Working through edits to a minibinder for a Chloroflexota RNA-binding protein

The surface this binder covers is where the target's opening loop, a strand and two helices come together. Much of it is greasy, with acidic and basic residues set among the apolar ones. The target is an RNA-binding protein from an unclassified Chloroflexota bacterium, and the binder is a 73-residue minibinder. Structures and binding outcomes alike are computed estimates; nothing here has been measured.

Target sequence: MPLRDDLASLDAWGFAFPGPLRDELTALALAGVKTTTAGLFAEMEADGEALPAPGVREILLDTDQRPVAVIETVGCRVVRLADVDDRHAIDEGEGYANAAAFRASHERFWNGYIDDLRRRLGADFAIDDDTLVVLQRFRVVERLEPD
Starting binder sequence: MKRSKYEEALNKIFRLARENGDPEGAERIKRALREIAERYEGSSPEEELEAEEAERTRLLLYALADYRRFIRI

Folding the sequences together gives this model.
Amino acid sequence: MPLRDDLASLDAWGFAFPGPLRDELTALALAGVKTTTAGLFAEMEADGEALPAPGVREILLDTDQRPVAVIETVGCRVVRLADVDDRHAIDEGEGYANAAAFRASHERFWNGYIDDLRRRLGADFAIDDDTLVVLQRFRVVERLEPD
Amino acid sequence: MKRSKYEEALNKIFRLARENGDPEGAERIKRALREIAERYEGSSPEEELEAEEAERTRLLLYALADYRRFIRI
């Protein structure tokens, strides 16, 4: 299916790596339960990406790289991992009661590919209190269906 | 997309899938490409061929972007 002209210029990405976790997070976002997401600032810098500004629209991709939603950034900030707040953690929609639960889960995720992170970001890269994380709040503004 | 650029992009995607620990990624992309081809099987006129090419190109661009990206959870 050809993509609509008004969507053709938008950046696109999917949660996590393709697979069951992406499927879960995508479903939570489409249901309106997940309204925040987080990533490593060092990865964003290495990719040459800029923080999305409020109002910026992007395409959310599923595991098969199909567009499933247009999302709009509500706000975006960079904080130390130690400074992530409970509201962000809860709004990730995965049942975290607080920032500590968020952190434990995200540390497991990032440490799951730490060797790759170190190859790209430096041998001394580590996940600790001072690690900078990008916190993005978004809303789904349109659901996209395959034809 | 010209055939040689298509093959180059596909080979790059397969290499990146291995490097990022997604060995099934290559098969997912191949399946998606077959599905696109089947959807346009027996298509006539230039317009439908352009739509197939556009769909294939978008799939490859999204796959390339997905493997080298700032990961968000």
């Amino acid at each position: 299916m050809p993509l609509r002209d008004d969507l053709a210029s938008l950046d696109a990405w999917g949660f996590a790596f393709p697979g069951p976790l992406r499927d879960e997070l995508t479903a939570l976002a489409l249901a309106g339960v997940k309204t925040t997401t987080a990533g490593l600032f060092a990865e964003m810098e290495a990719d040459g990406e800029a923080l999305p500004a409020p109002g910026v629209r992007e395409i959310l991709l599923d595991t098969d790289q199909r567009p499933v939603a247009v999302i709009e950034t509500v706000g975006c900030r960079v904080v130390r991992l130690a400074d992530v707040d409970d509201r962000h953690a809860i709004d990730e929609g995965e049942g975290y009661a607080n920032a500590a639960a968020f952190r434990a889960s995200h540390e497991r995720f990032w440490n799951g590919y730490i060797d790759d992170l170190r190859r790209r970001l430096g041998a001394d890269f580590a996940i600790d209190d001072d690690t900078l994380v990008v916190l993005q709040r978004f809303r789904v503004v349109e659901r996209l269906e395959p034809d | 997309m010209k055939r040689s650029k298509y093959e180059e992009a596909l080979n790059k995607i397969f290499r990146l899938a291995r490097e990022n620990g997604d060995p099934e990624g290559a098969e997912r992309i191949k399946r998606a490409l077959r599905e696109i081809a089947e959807r346009y099987e027996g298509s006539s006129p230039e317009e439908e061929l352009e739509a197939e090419e556009a769909e294939r190109t978008r799939l490859l661009l999204y796959a390339l972007a997905d493997y080298r990206r700032f990961i968000r959870i």

In the starting model, the binder's C-terminal loop does much of the work. Binder I73 sits against target L25, H106 and F109, F70 against G39, E43, M44 and V134, and R72 against W13 and T37. On binder helix 3, D66 pairs with target R22 and Y62 rests on A12, L61 and P67. Each variant below is compared with the best design so far.

Problem: Does L59F + A63M, on binder helix 3, weaken or strengthen binding to the target?

Solution: It strengthens it, by a large predicted margin, and both edits are carried forward. L59 only grazes target D64 and Q65, and F59 holds no steady contact. A63 grazes Q65, while M63 packs against it, probably because methionine is longer. Elsewhere, binder R15 gains a hydrogen bond to the backbone of target D47, while E35 loses its salt bridge with R66. The two edits' shares can't be separated.

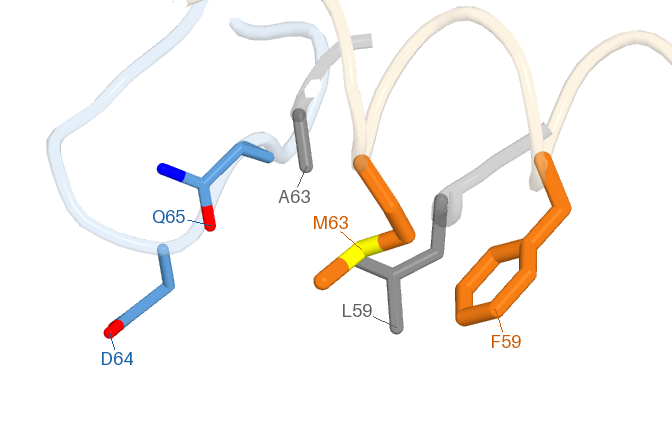
Close-up of L59F and A63M near target D64 and Q65, with old side chains gray, new ones orange and target residues blue. These views use one predicted model apiece and draw its polar contacts as dashes; a bond that most other predictions lack is treated as absent in the text.

Problem: Does K5M + E55R favour binding or disfavour it?

Solution: It disfavours it strongly, by prediction, so the best design so far stays. K5, on binder helix 1, has no steady target contact to lose. E55, on helix 3, lightly touches target M1 and L3. The variant's binding position can't be modelled reliably, so the contacts don't explain the drop. E55R does reverse a charge, but K5M changes alongside it.

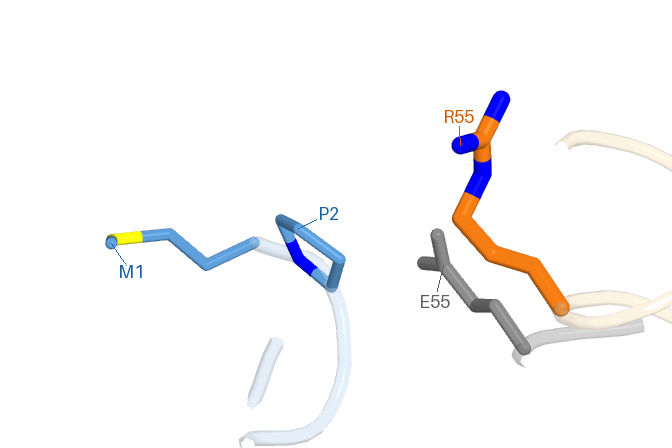
Close-up of E55R beside target M1 and P2.

Problem: Tag the K5M + L16Y + E55R variant with one of: better, worse, tie.

Solution: Worse, and by a lot in the predicted ranking; none of the edits is kept. The new element is L16Y on helix 1, where L16 packs against target D47. No dependable placement emerges for Y16 or its companions. Adding the tyrosine doesn't rescue the K5M + E55R pair, but its own effect remains unknown.

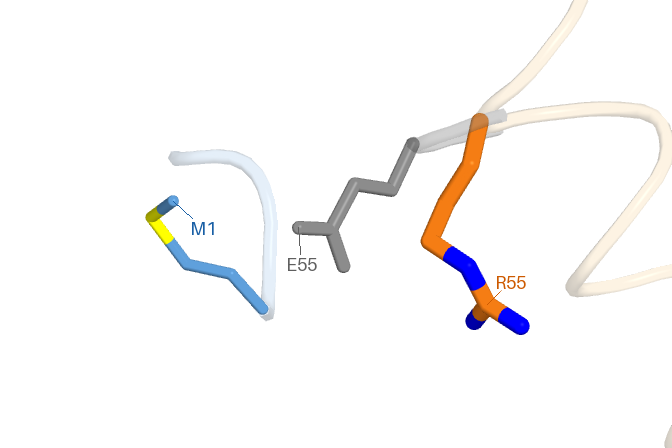
Close-up of E55R beside target M1.

Problem: I'm worried A54L + R58K + I73Y might wreck binding. Should I be?

Solution: Yes, binding is predicted to worsen greatly, and the best design so far is unchanged. On helix 3, A54 brushes target L3, and R58 packs on L3, L7 and A8. In the C-terminal loop, I73 fills a space lined by A16, L25, H106 and F109. The model gives no trustworthy replacement contacts. Tyrosine's larger, more polar side chain may suit that apolar space poorly, though three edits share the blame.

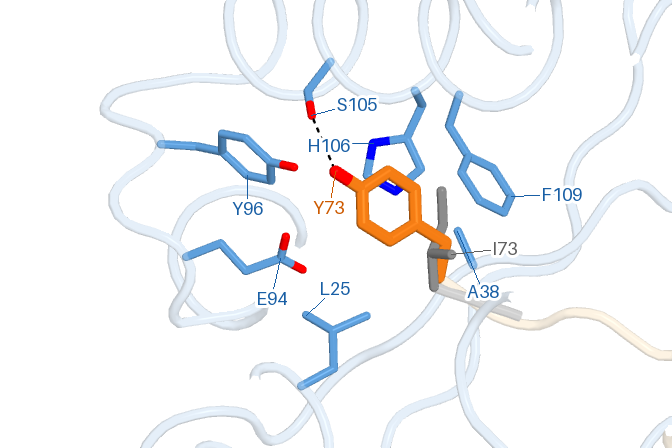
Close-up of I73Y with target L25, A38, E94, Y96, S105, H106 and F109.

Problem: True or false: R69F + I73D would boost the binder's affinity for the target.

Solution: False; predicted affinity goes down sharply, and neither edit is kept. Both positions are in the C-terminal loop. R69 forms a salt bridge with target D116, which phenylalanine cannot do. I73 packs among apolar and aromatic residues, where an aspartate's charge is likely unwelcome. The new pose is too uncertain to show which edit costs more.

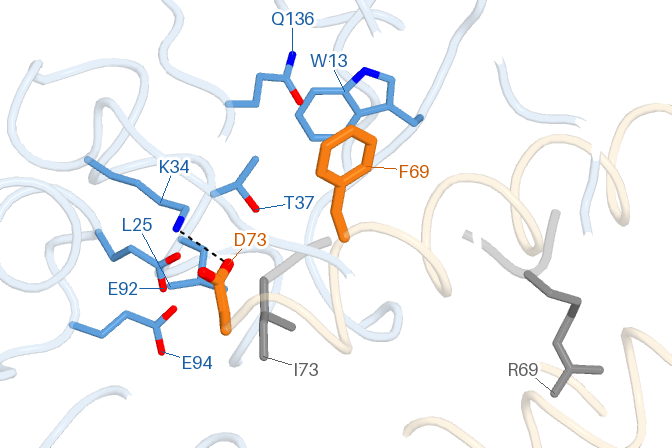
Close-up of R69F and I73D with target W13, L25, K34, T37, E92, E94 and Q136.

Problem: Does D66Q + R69H + I71K improve binding, or is it a liability?

Solution: It's a liability, with a large predicted loss, and the best design so far stands. D66, near the end of helix 3, has a salt bridge with target R22 and a hydrogen bond to Q65; Q66 only skims Q65. In the loop, H69 still meets D47 and R120 but loses the salt bridge with D116. K71 keeps its backbone hydrogen bond to E43 but no longer packs on A16. Losing two salt bridges plausibly hurts, though the edits aren't separated.

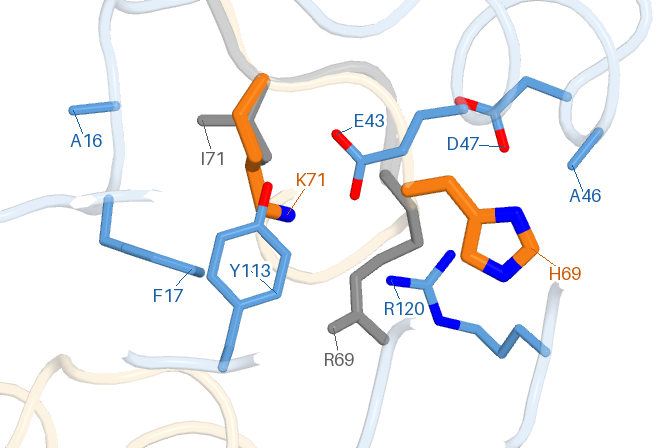
Close-up of R69H and I71K with target A16, F17, E43, A46, D47, Y113 and R120.

Problem: Does R15K + M63A weaken or strengthen binding to the target?

Solution: It weakens it, and the predicted drop is large, so R15 and M63 stay. On helix 1, R15 hydrogen-bonds to the backbone of target D47, while K15 makes no steady contact. On helix 3, A63 merely grazes Q65, where M63 packs. Binder F59 now packs on Q65, but contacts from M1 and L16 vanish. Keeping the positive charge at position 15 evidently doesn't preserve the arginine's contact; whether that drives the loss is unclear.

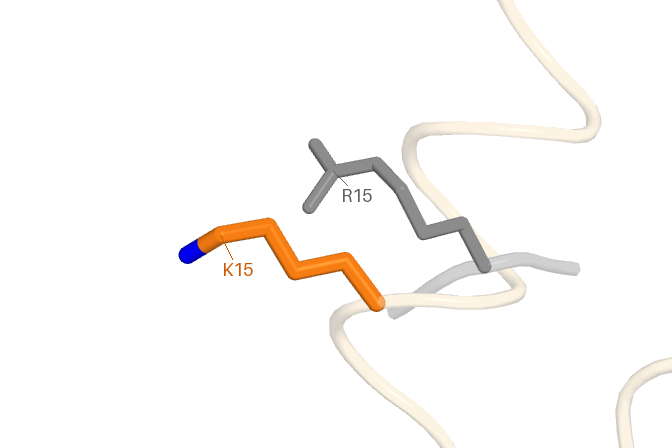
Close-up of R15K, with the old binder laid onto the new pose; no target residue is close enough to be drawn.

Problem: Does R58E + I73V favour binding or disfavour it?

Solution: It disfavours it, with a large predicted fall, and neither edit is adopted. R58 packs on target L3, L7 and A8 from helix 3, and I73 packs on A16, L25, H106 and F109 from the loop. The variant has no reliably modelled pose. Valine is apolar but smaller than isoleucine, so it may fill the space less well; the charge reversal at 58 could matter too.

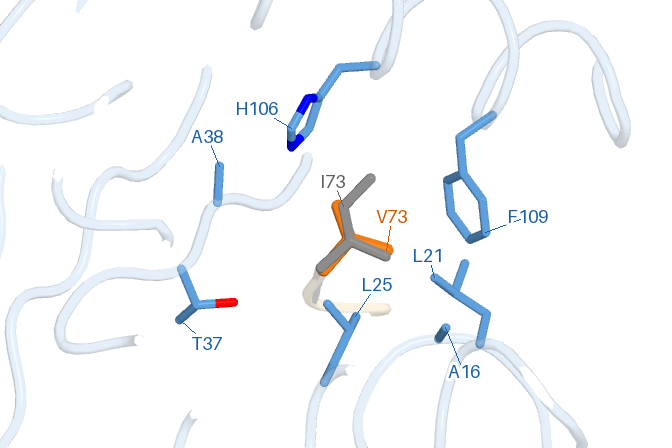
Close-up of I73V with target A16, L21, L25, T37, A38, H106 and F109.

Problem: Tag the A9K + F59K + M63A variant with one of: better, worse, tie.

Solution: Better, by a plain predicted margin, and all three edits are carried forward. On helix 1, A9 has no steady contact, whereas K9 forms a salt bridge with target D11 and a hydrogen bond to the backbone of target S9. Neither F59 nor K59 makes a steady contact, and A63 goes back to grazing Q65. The lysine's charge opposite D11 is a likely help, but the three edits come together. M63A, seen earlier in a losing variant, evidently isn't ruinous in every setting.

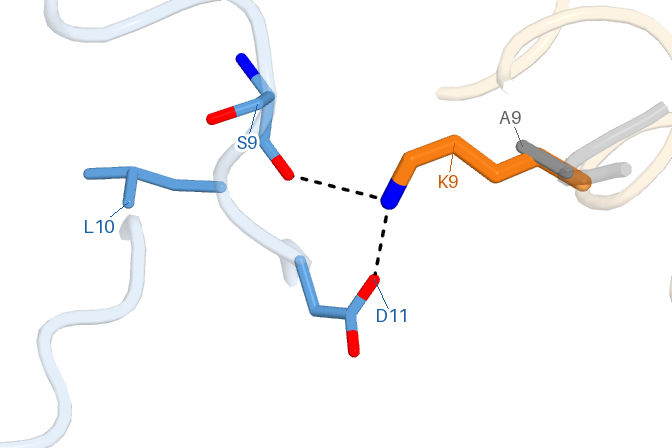
Close-up of A9K with target S9, L10 and D11.

Problem: I'm worried E55K + F70V + I73W might wreck binding. Should I be?

Solution: Yes, binding is predicted to worsen, though less severely than in many variants above; the best design so far holds. On helix 3, contact shifts from target P2 to L3 as E55 becomes K55. In the loop, V70 loses F70's packing on G39, E43 and V134 and its backbone hydrogen bond to D47. W73 gains contacts, including a hydrogen bond to E94. Extra contacts at 73 don't bring a net gain, perhaps because the smaller V70 covers less surface.

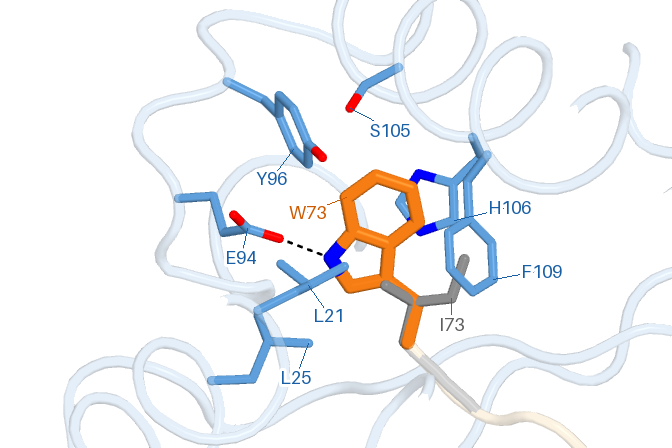
Close-up of I73W with target L21, L25, E94, Y96, S105, H106 and F109.

Problem: True or false: F70V + R72Y + I73M would boost the binder's affinity for the target.

Solution: False; affinity goes down by a plain margin in the prediction, and no edit is kept. All three positions are in the C-terminal loop. V70 again gives up packing and the backbone hydrogen bond to target D47. Y72 packs on W13, T37, A38 and G39 but loses R72's hydrogen bond to Q136. M73 keeps the backbone bonds to K34, T37 and A38 yet no longer packs on L25. The lost contacts are a plausible cause, shared among three edits.

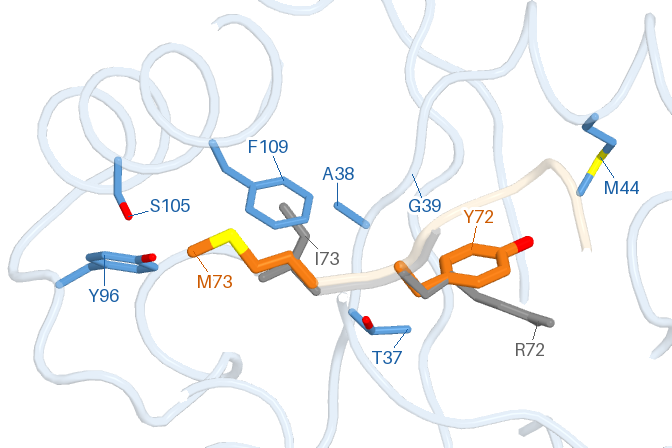
Close-up of R72Y and I73M with target T37, A38, G39, M44, Y96, S105 and F109.

Problem: Does L16Y + A65V + D66W improve binding, or is it a liability?

Solution: It's a liability, with a large predicted loss, and the best design so far remains. On helix 1, Y16 still packs on target D47 and adds a hydrogen bond to its backbone. On helix 3, V65 makes only light contact, as A65 does. W66 loses D66's salt bridge with R22 and its hydrogen bond to Q65. Tryptophan carries no charge to pair with R22, which probably contributes.

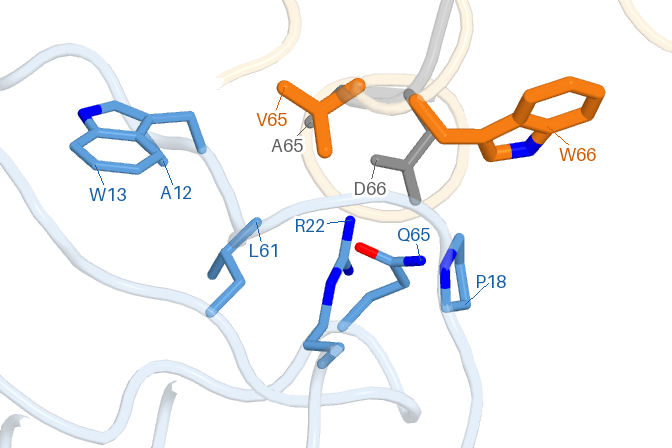
Close-up of A65V and D66W with target A12, W13, P18, R22, L61 and Q65.

Problem: Does Y62M + R69E + R72N weaken or strengthen binding to the target?

Solution: It weakens it greatly, according to the model, and none of the edits is retained. Y62, on helix 3, packs on target L3, A12, L61 and P67. In the loop, R69 pairs with D116 and R72 hydrogen-bonds to Q136. No secure new contacts can be read. R69E puts a negative charge where a positive one faces D116, a likely source of repulsion, but its share isn't isolated.

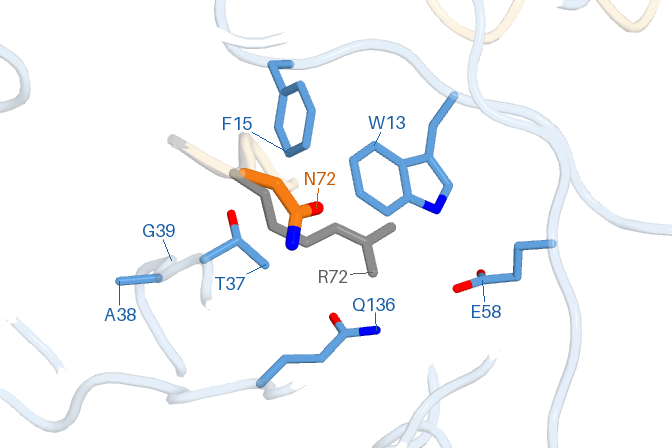
Close-up of R72N with target W13, F15, T37, A38, G39, E58 and Q136.

Problem: Does R58L + F70G favour binding or disfavour it?

Solution: Neither, it seems; the prediction is about level, and the best design so far is kept. On helix 3, L58 still packs on target L3 and A8 but drops R58's hydrogen bond to the backbone of L3. In the loop, G70 loses F70's packing on G39, E43, M44 and V134 while keeping the backbone hydrogen bond to D47. One edit may offset the other, but this variant can't show it.

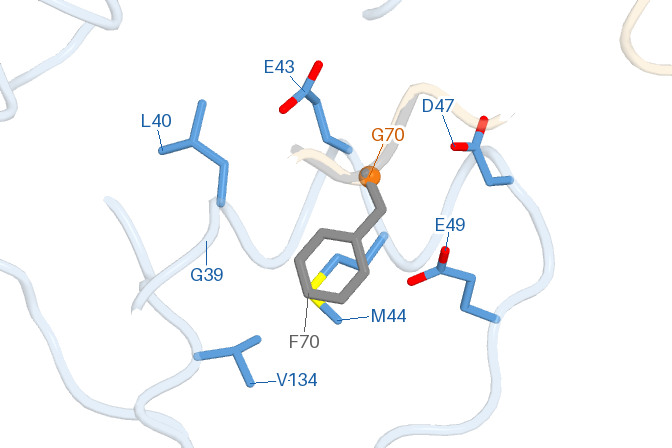
Close-up of F70G with target G39, L40, E43, M44, D47, E49 and V134.

Problem: Tag the I13F + R58L variant with one of: better, worse, tie.

Solution: Better, by a plain predicted margin, and both edits are carried forward. On helix 1, neither I13 nor F13 has a steady target contact. On helix 3, L58 keeps its packing on target L3 and A8 without the arginine's hydrogen bond. An apolar side chain plausibly suits those apolar neighbours, but the contacts don't fully explain the gain, since packing by binder L16 and Y62 is also lost.

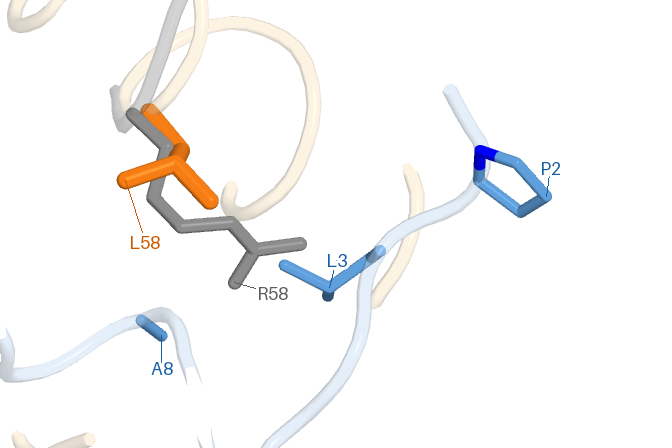
Close-up of R58L with target P2, L3 and A8.

Problem: I'm worried E55T + D66N + I73D might wreck binding. Should I be?

Solution: Yes, binding is predicted to worsen severely, and the best design so far stays. E55 lightly touches target M1 and L3, D66 pairs with R22, and I73 packs on A16, L25, H106 and F109. The variant's pose is unreliable. D66N removes the charge that pairs with R22, and I73D puts one among largely apolar neighbours; either could hurt, and neither is isolated.

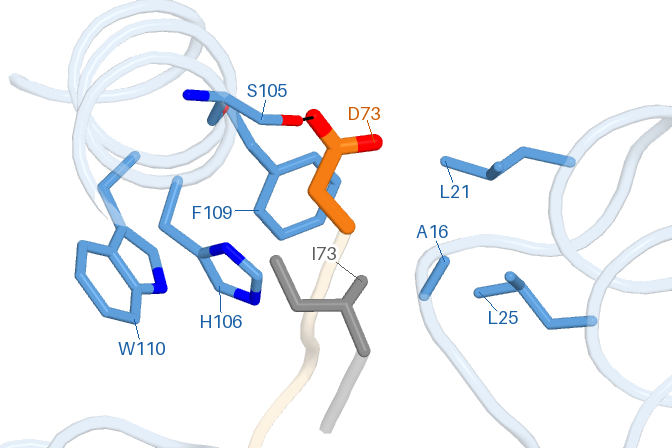
Close-up of I73D with target A16, L21, L25, S105, H106, F109 and W110.

The overall best is therefore the I13F + R58L variant. It differs from the start by A9K, I13F, R58L and L59K, with A63 back to alanine, and is predicted to bind far better than the start.

Final binder sequence: MKRSKYEEKLNKFFRLARENGDPEGAERIKRALREIAERYEGSSPEEELEAEEAERTLKLLYALADYRRFIRI

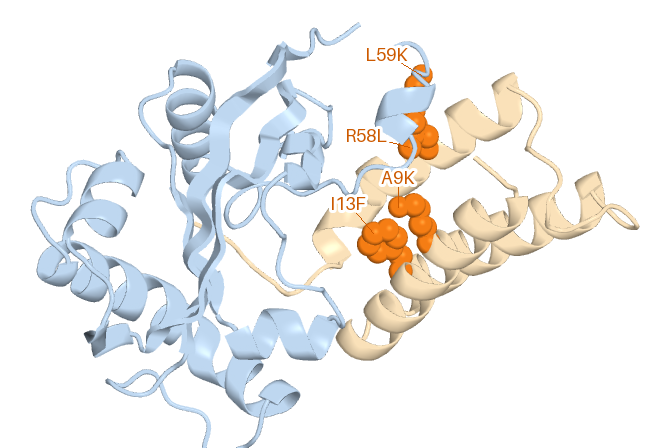
The whole final complex, target pale blue and binder pale orange, with side chains that differ from the start as orange spheres.

What does this target want from a binder? The predictions favor an apolar, isoleucine-sized side chain at binder position 73, against target A16, L25, H106 and F109. Tyrosine, aspartate, valine, tryptophan and methionine there all appear in losing variants, though never alone. They also favor arginine at 69, facing D116, and at 72, reaching Q136, with aspartate at 66 for R22 and Q65. Replacements at these three positions lose every time, always in company. I71 and Y62 add packing, and their single replacements, lysine and methionine, also fall in losing variants.

On helix 1, lysine at 9 suits D11, and arginine at 15 suits the backbone of D47. At 58, leucine against L3 and A8 looks favorable, while lysine and glutamate appear only in losing company. F70 packs widely, but its importance is unsettled: valine loses twice, yet glycine comes out level beside R58L. The gains at 13 and 59 lack a contact-based explanation. The safest reading is to avoid charge in the pocket around I73, avoid removing or reversing the charges at 66 and 69, and test edits singly where doubt remains.